Scientist: The target is Group-specific protein from Bacillaceae: MANLKDKFTVQDTKELNKRLNRIFYDVTHANTRKTVGVTELQLLGVIDHLCRVSGMLCDMVEQQLEGHIETFDPHSYIEKKLRTAENGISNFLKVKKINLD

The starting nanobody, numbered sequentially along its chain, is: QVQLVESGGGLVQAGGSLRLSCVVSGSIGRFYRMGWYRQAPGKQRELVAAISSTGFTVYVDSVKGRFTISKDNAKKTVYLQMNSLKPEDTADYFCNLDGYSGYQENVWGQGTQVTVSS

Predicted starting complex, target first:
């Protein structure tokens, strides 16, 4: 039976974390620009929150590979951030008048 | 529970320098951004500079080249080095943590006043 350590190294997770952080900060940088419109800000918010979800999942994989998870309640954090992303895309679709069934 | 304590504010003449410190207590995650925001009287709180858990930085245009954000992971401290200070930089400066911090969503310090005299 394959274990997590057979699929990932700690270094793999650190590299993924760095790539996710770069996306997160490119979004932060974009939010400082005055030329970004309201609907673009909504989509940037969705990307921001997906980065937070992905970052926590990457953190969990890293801590598991290290042998001990110190994060108290990662599930509640992920659920809250993912729900915010879901609400963000739903609001964007409504603003663009894209009907969903 | 995460707490942020700012220090280093004060009164300084234009052209001078100050270094703000923000000490983090408590357990924080490995994916976050920390930053400095400022608020002048009658104005909205605005981002000044931010740093990611992996060291990427963002600056607003008005401070770029004059301010430097950095962190010391061993001391759990984030710094804002402010050089070539201008009267327009006068504000309350707040440290912020945005990321996982237990049951908290967004953690703010109580602020430190920076006053730049002409």
């Amino acid at each position: 039976m394959a274990n997590l350590k057979d699929k990932f190294t700690v270094q793999d997770t650190k590299e993924l974390n760095k790539r996710l952080n770069r996306i997160f900060y490119d979004v932060t940088h974009a939010n400082t620009r005055k030329t970004v419109g309201v609907t673009e800000l909504q989509l940037l918010g969705v990307i921001d929150h997906l980065c937070r979800v992905s970052g926590m999942l990457c953190d969990m994989v890293e801590q598991q590979l290290e042998g001990h998870i110190e994060t108290f309640d990662p599930h509640s954090y992920i659920e809250k951030k993912l729900r915010t992303a879901e609400n963000g895309i739903s609001n964007f679709l409504k603003v663009k008048k894209i009907n969903l069934d | 529970q995460v707490q942020l304590v700012e220090s280093g504010g004060g009164l300084v003449q234009a052209g001078g320098s100050l270094r703000l410190s923000c000490v983090v207590s408590g357990s924080i995650g490995r994916f976050y951004r920390m930053g400095w925001y400022r608020q002048a009287p009658g104005k909205q709180r605005e981002l000044v500079a931010a740093i990611s858990s992996t060291g990427f930085t963002v600056y607003v245009d008005s401070v770029k080249g004059r301010f430097t954000i950095s962190k010391d992971n061993a001391k759990k401290t984030v710094y804002l080095q402010m050089n070539s200070l201008k009267p327009e930089d006068t504000a309350d400066y707040f440290c912020n943590l945005d990321g996982y911090s237990g049951y908290q969503e967004n953690v703010w310090g109580q602020g430190t006043q920076v006053t730049v005299s002409s």

Colleague: All structures and binding changes here are computed predictions, not experimental observations.

Scientist: The first trial is F31V+Y32E+Y103N. What happens?

Colleague: It is expected to help and becomes the running best. In CDR1, V31 gives up the phenylalanine's packing against a patch including the target's L20, F24 and R52. But where Y32 only grazed the target, E32 lies against F24 and R52 and hydrogen-bonds to N21 through its backbone. An acid plausibly suits that arginine's neighborhood. In CDR3, N103 keeps the contact with target F72. No single replacement can take the credit.

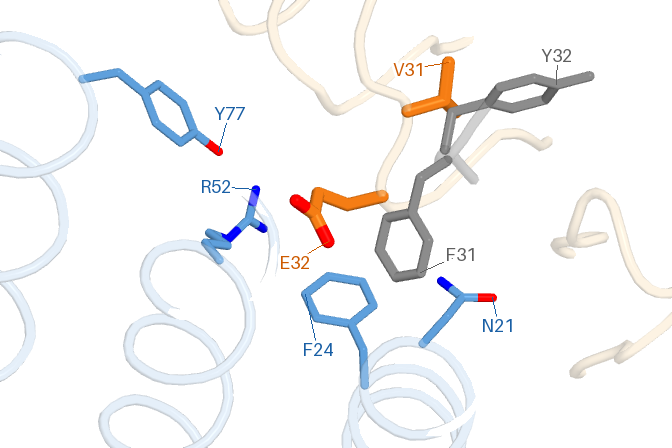
F31V and Y32E near target N21, F24 and R52, with the old binder laid onto the new pose, old side chains gray, new ones orange and target residues blue. Each close-up shows one of several predicted models, with close polar atoms joined by dashes; the description keeps to bonds found in a majority of the models.

Scientist: With those carried forward, what about E32Y+V58A+E105D?

Colleague: This is a far poorer predicted binder, with no reliable pose. Besides removing E32, it shortens CDR2's V58, which rests on target Y25, T28 and H29, and CDR3's E105, which forms salt bridges with target K80 and K81. Any of these changes could be responsible.

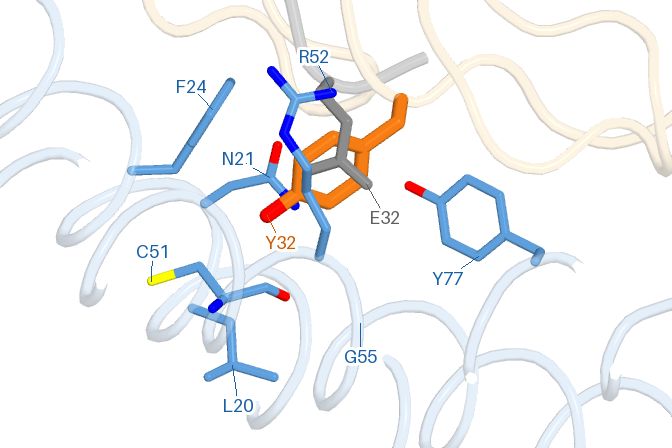
E32Y with target N21, F24 and R52.

Scientist: And R30K+Y100R+G102D?

Colleague: They are expected to reduce affinity sharply. K30 keeps the salt bridge to target D59 but loses the arginine's hydrogen bonds to N17 and the G55 backbone. R100 takes those over, abandoning the tyrosine's contacts with target T71 and D73. D102, replacing a glycine that hardly touched the target, pairs with its K80. The new salt bridges apparently cannot make up for what is lost.

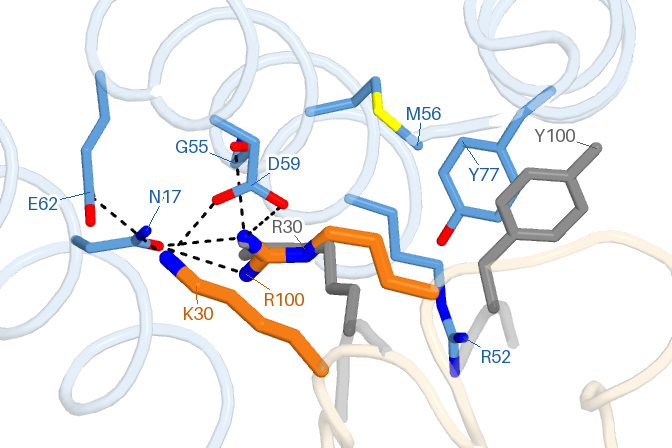
Y100R and R30K with target N17, G55, D59 and Y77.

Scientist: How does E105G fare alone?

Colleague: It is predicted to be very damaging. Glycine makes no lasting contact, whereas the glutamate packs against target Y77 and K80 and pairs with both K80 and K81. A side chain that reaches those lysines and complements their charge seems important.

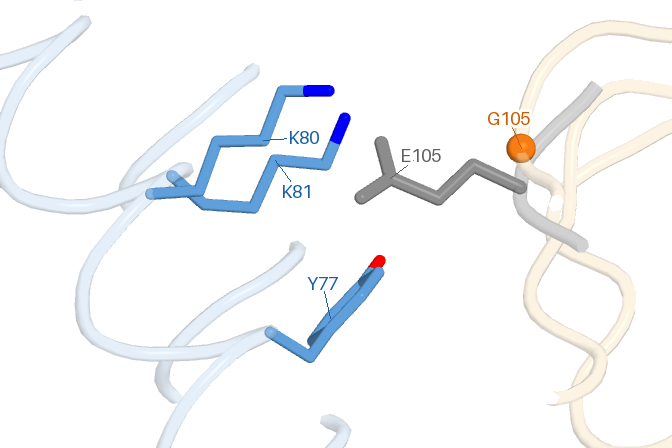
E105G with target Y77, K80 and K81.

Scientist: What about E32Y by itself?

Colleague: Expect it to hurt badly; no dependable pose emerges. A bulky, neutral ring probably cannot stand in for the glutamate beside target F24 and R52. The starting design has tyrosine here, but alongside F31, so the cost may depend on its neighbors.

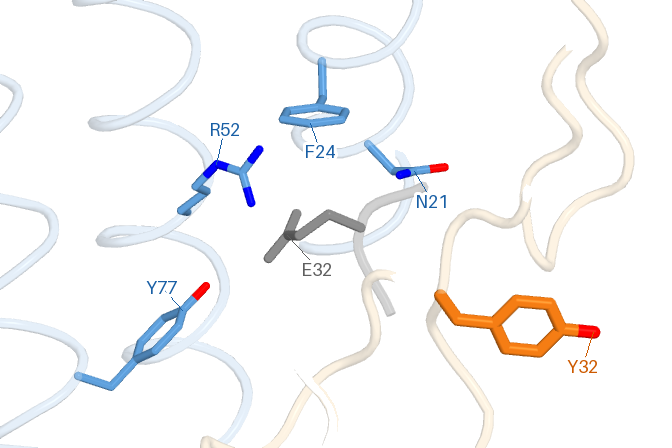
E32Y laid onto the earlier design's pose, with target N21, F24 and R52.

Scientist: Next is R30Y+I51L+Y100L.

Colleague: That makes a much poorer predicted binder, whose placement is uncertain. R30Y removes the charge that pairs with target D59, and Y100L removes a ring lying against target M56, T71, D73 and Y77. I51 hydrogen-bonds to target Y25 through its backbone, which leucine could in principle preserve. The effects cannot be separated here.

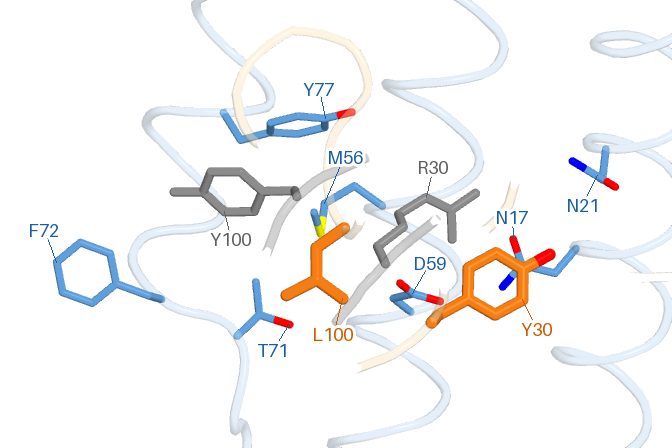
R30Y and Y100L laid onto the earlier design's pose, with target N17, M56, D59 and Y77.

Scientist: What does R33K do in the binder's CDR1?

Colleague: It is predicted to be advantageous and joins the running best. Lysine still packs against target F24 and T28, loses the arginine's hydrogen bond to T28, and remains near the like charge of target R52. The contacts do not explain the gain.

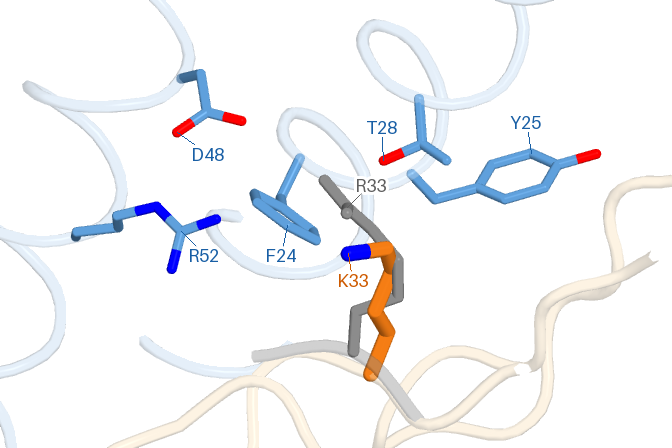
R33K with target F24, T28 and R52.

Scientist: Building on that, how about E32Y+S53G+N103P?

Colleague: A steep fall in affinity is expected, and the pose is unresolved. S53G deletes a hydroxyl where CDR2 hydrogen-bonds to target N21, and proline constrains CDR3 beside target F72. E32Y was already very damaging alone, so this says little about the other two.

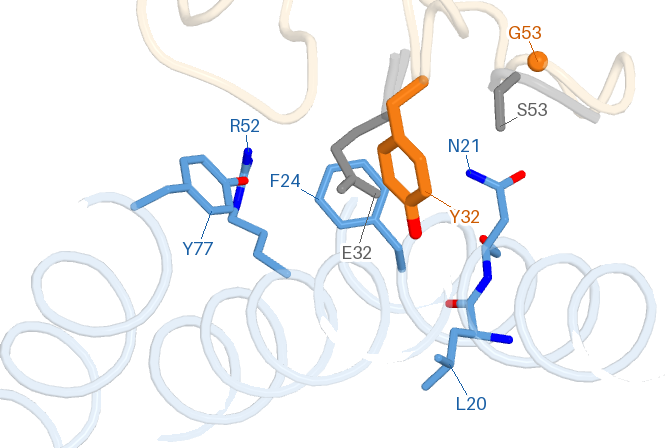
E32Y and S53G laid onto the earlier design's pose, with target N21, F24 and R52.

Scientist: And S52R+T54N+G99Y?

Colleague: Together they are expected to hurt greatly, leaving no trustworthy pose. The binder's S52 and T54 both hydrogen-bond to target N21, and G99 just brushes target Y77. Larger side chains may crowd these positions, though no one replacement can be blamed.

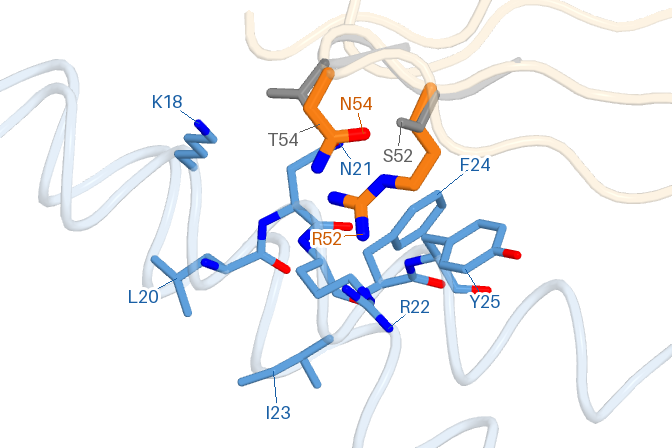
T54N and S52R laid onto the earlier design's pose, with target K18, N21 and R22.

Scientist: What if Y100L is the only replacement?

Colleague: The prediction is severe damage, with no settled pose. Y100 spreads across target M56, T71, D73 and Y77 and hydrogen-bonds to the D73 backbone. Leucine has neither the flat ring nor the hydroxyl, so hydrophobicity alone appears insufficient.

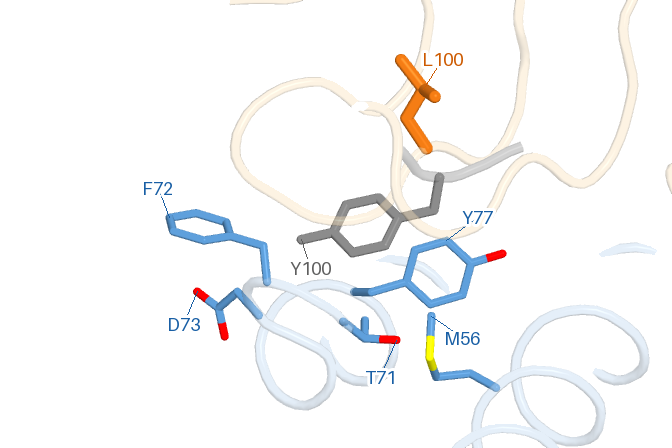
Y100L with target M56, T71, D73 and Y77.

Scientist: Then E32P+Y59F+Y100D?

Colleague: Again a far poorer predicted binder, lacking a credible pose. Proline removes position 32's charge and backbone NH, while aspartate replaces the Y100 ring with an acid that could repel target D73. Both seem likelier causes than Y59F, since Y59 only skims target T32 and R33.

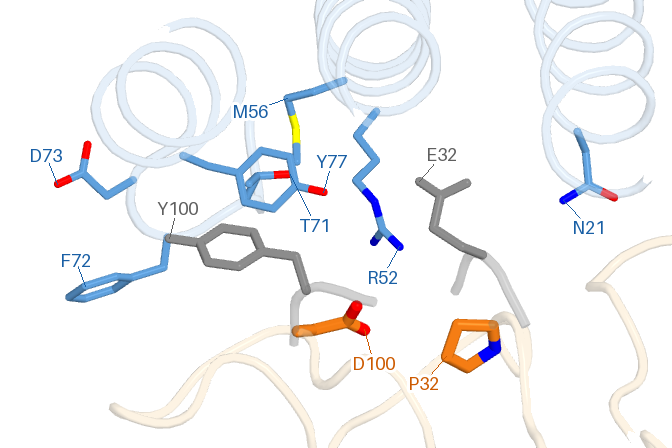
Y100D and E32P laid onto the earlier design's pose, with target N21, R52, D73 and Y77.

Scientist: How does T54R turn out?

Colleague: It is expected to reduce affinity drastically, and the binder cannot be placed with confidence. T54 packs against target K18 and N21 and hydrogen-bonds to N21 through both backbone and side chain. Arginine may be too long for that fit, and would bring positive charge toward K18.

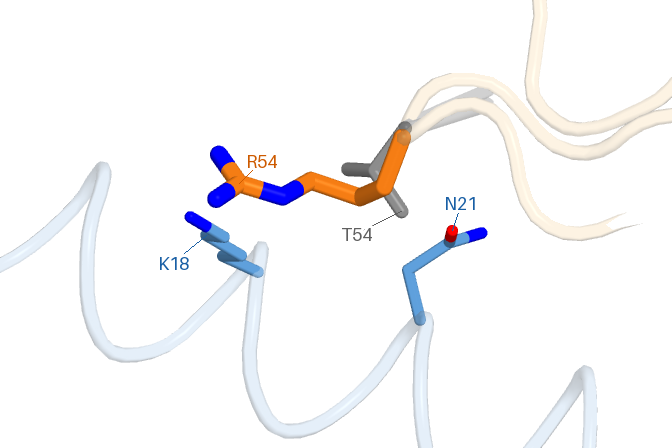
T54R laid onto the earlier design's pose, with target K18 and N21.

Scientist: What about S52H+V58Q+E105R?

Colleague: The set is predicted to be highly damaging and yields no convincing pose. E105R reverses the charge facing target K80 and K81, a plausible cause. But histidine also adds bulk beside target N21, and glutamine puts a polar group where valine meets target Y25, T28 and H29.

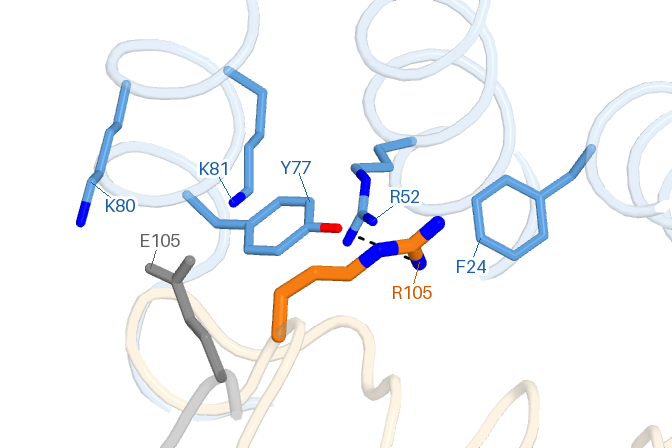
E105R with target Y77, K80 and K81.

Scientist: And Y59A in CDR2?

Colleague: It is predicted to be tolerated, with essentially no change, so the running best keeps Y59. Tyrosine only grazes target T32 and R33, and alanine still grazes R33, suggesting the ring contributes little. The binder's neighboring V58 loses its packing on target Y25 and T28 without evident cost.

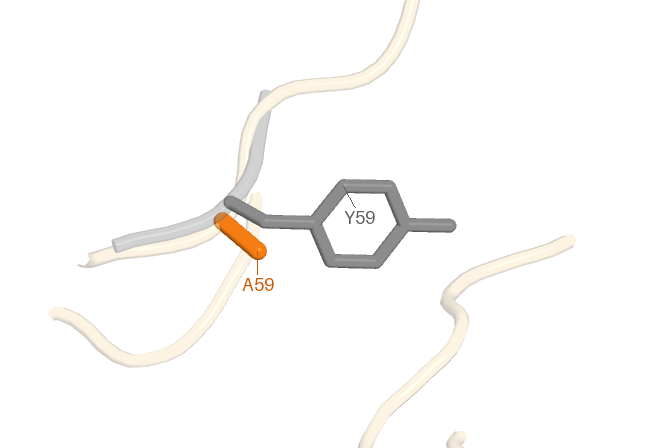
Y59A, with no target residue close enough to be drawn.

Scientist: What comes of F56Y+V58N+E105Y?

Colleague: They are expected to hurt considerably. Y56 keeps the phenylalanine's packing on target R22 and Y25. N58 hydrogen-bonds to target H29 but leaves Y25 and T28. Y105 touches target Y77, K80 and K81 yet cannot form salt bridges, and the framework's D61 loses its own with target R33. The missing charge at 105 is a likely contributor, given E105G.

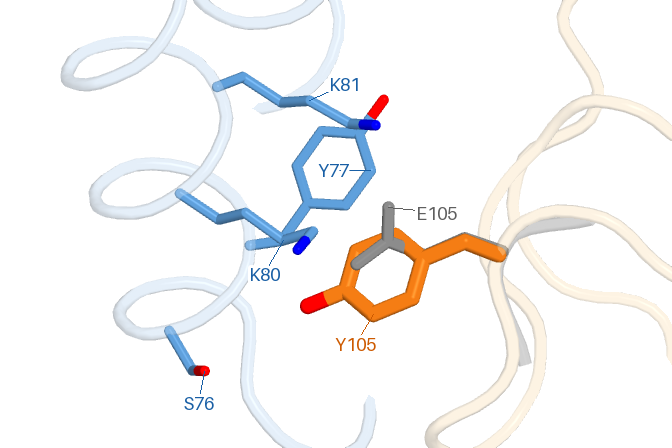
E105Y with target Y77, K80 and K81.

Scientist: And S53N+F56W+Y100E?

Colleague: A large loss of affinity is predicted. N53 loses the serine's hydrogen bond to target N21. W56 gains one there and packs on target F24, Y25 and T28, but leaves R22. E100 pairs with target K80 and still touches Y77, while giving up M56, T71 and D73. CDR1 also loses hydrogen bonds to target N17 and N21, so the disruption seems to spread beyond the replacements.

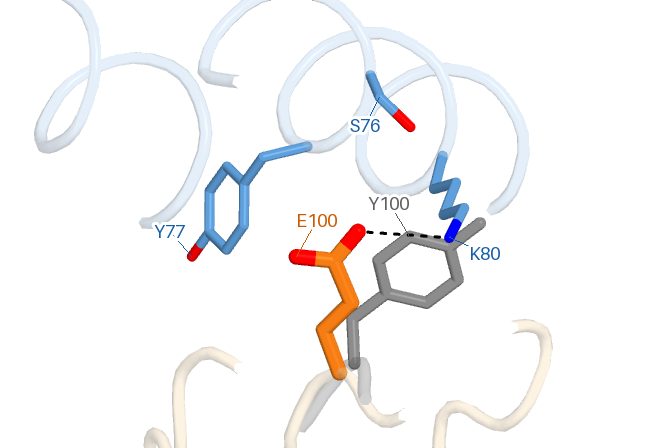
Y100E with target S76, Y77 and K80, the old binder laid onto the new pose.

Scientist: Which design is best overall?

Colleague: The one carrying F31V+Y32E+R33K+Y103N, a far better predicted binder than the start, with a confidently modelled interface: QVQLVESGGGLVQAGGSLRLSCVVSGSIGRVEKMGWYRQAPGKQRELVAAISSTGFTVYVDSVKGRFTISKDNAKKTVYLQMNSLKPEDTADYFCNLDGYSGNQENVWGQGTQVTVSS

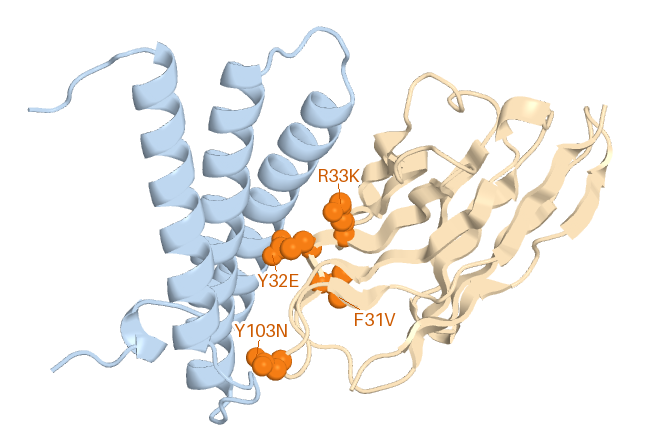
The final complex, target pale blue and binder pale orange, with side chains that differ from the start as orange spheres.

Scientist: So what does this target want from a binder?

Colleague: The predictions most clearly favor glutamate at 32 beside target F24 and R52, lysine over arginine at 33, threonine at 54 against target N21, tyrosine at 100 across the target's M56, T71, D73 and Y77, and glutamate at 105 facing its K80 and K81.

With less direct support, they favor keeping R30 opposite target D59, small polar serines at 52 and 53 by target N21, and the hydrophobic F56 and V58 against target Y25. The binder's D61 and D98 also pair with target R33 and R52, respectively, but are never varied. Position 59 tolerates alanine.

The predictions argue against restoring tyrosine at 32, putting arginine at 54, losing the ring at 100, and removing or reversing the charge at 105.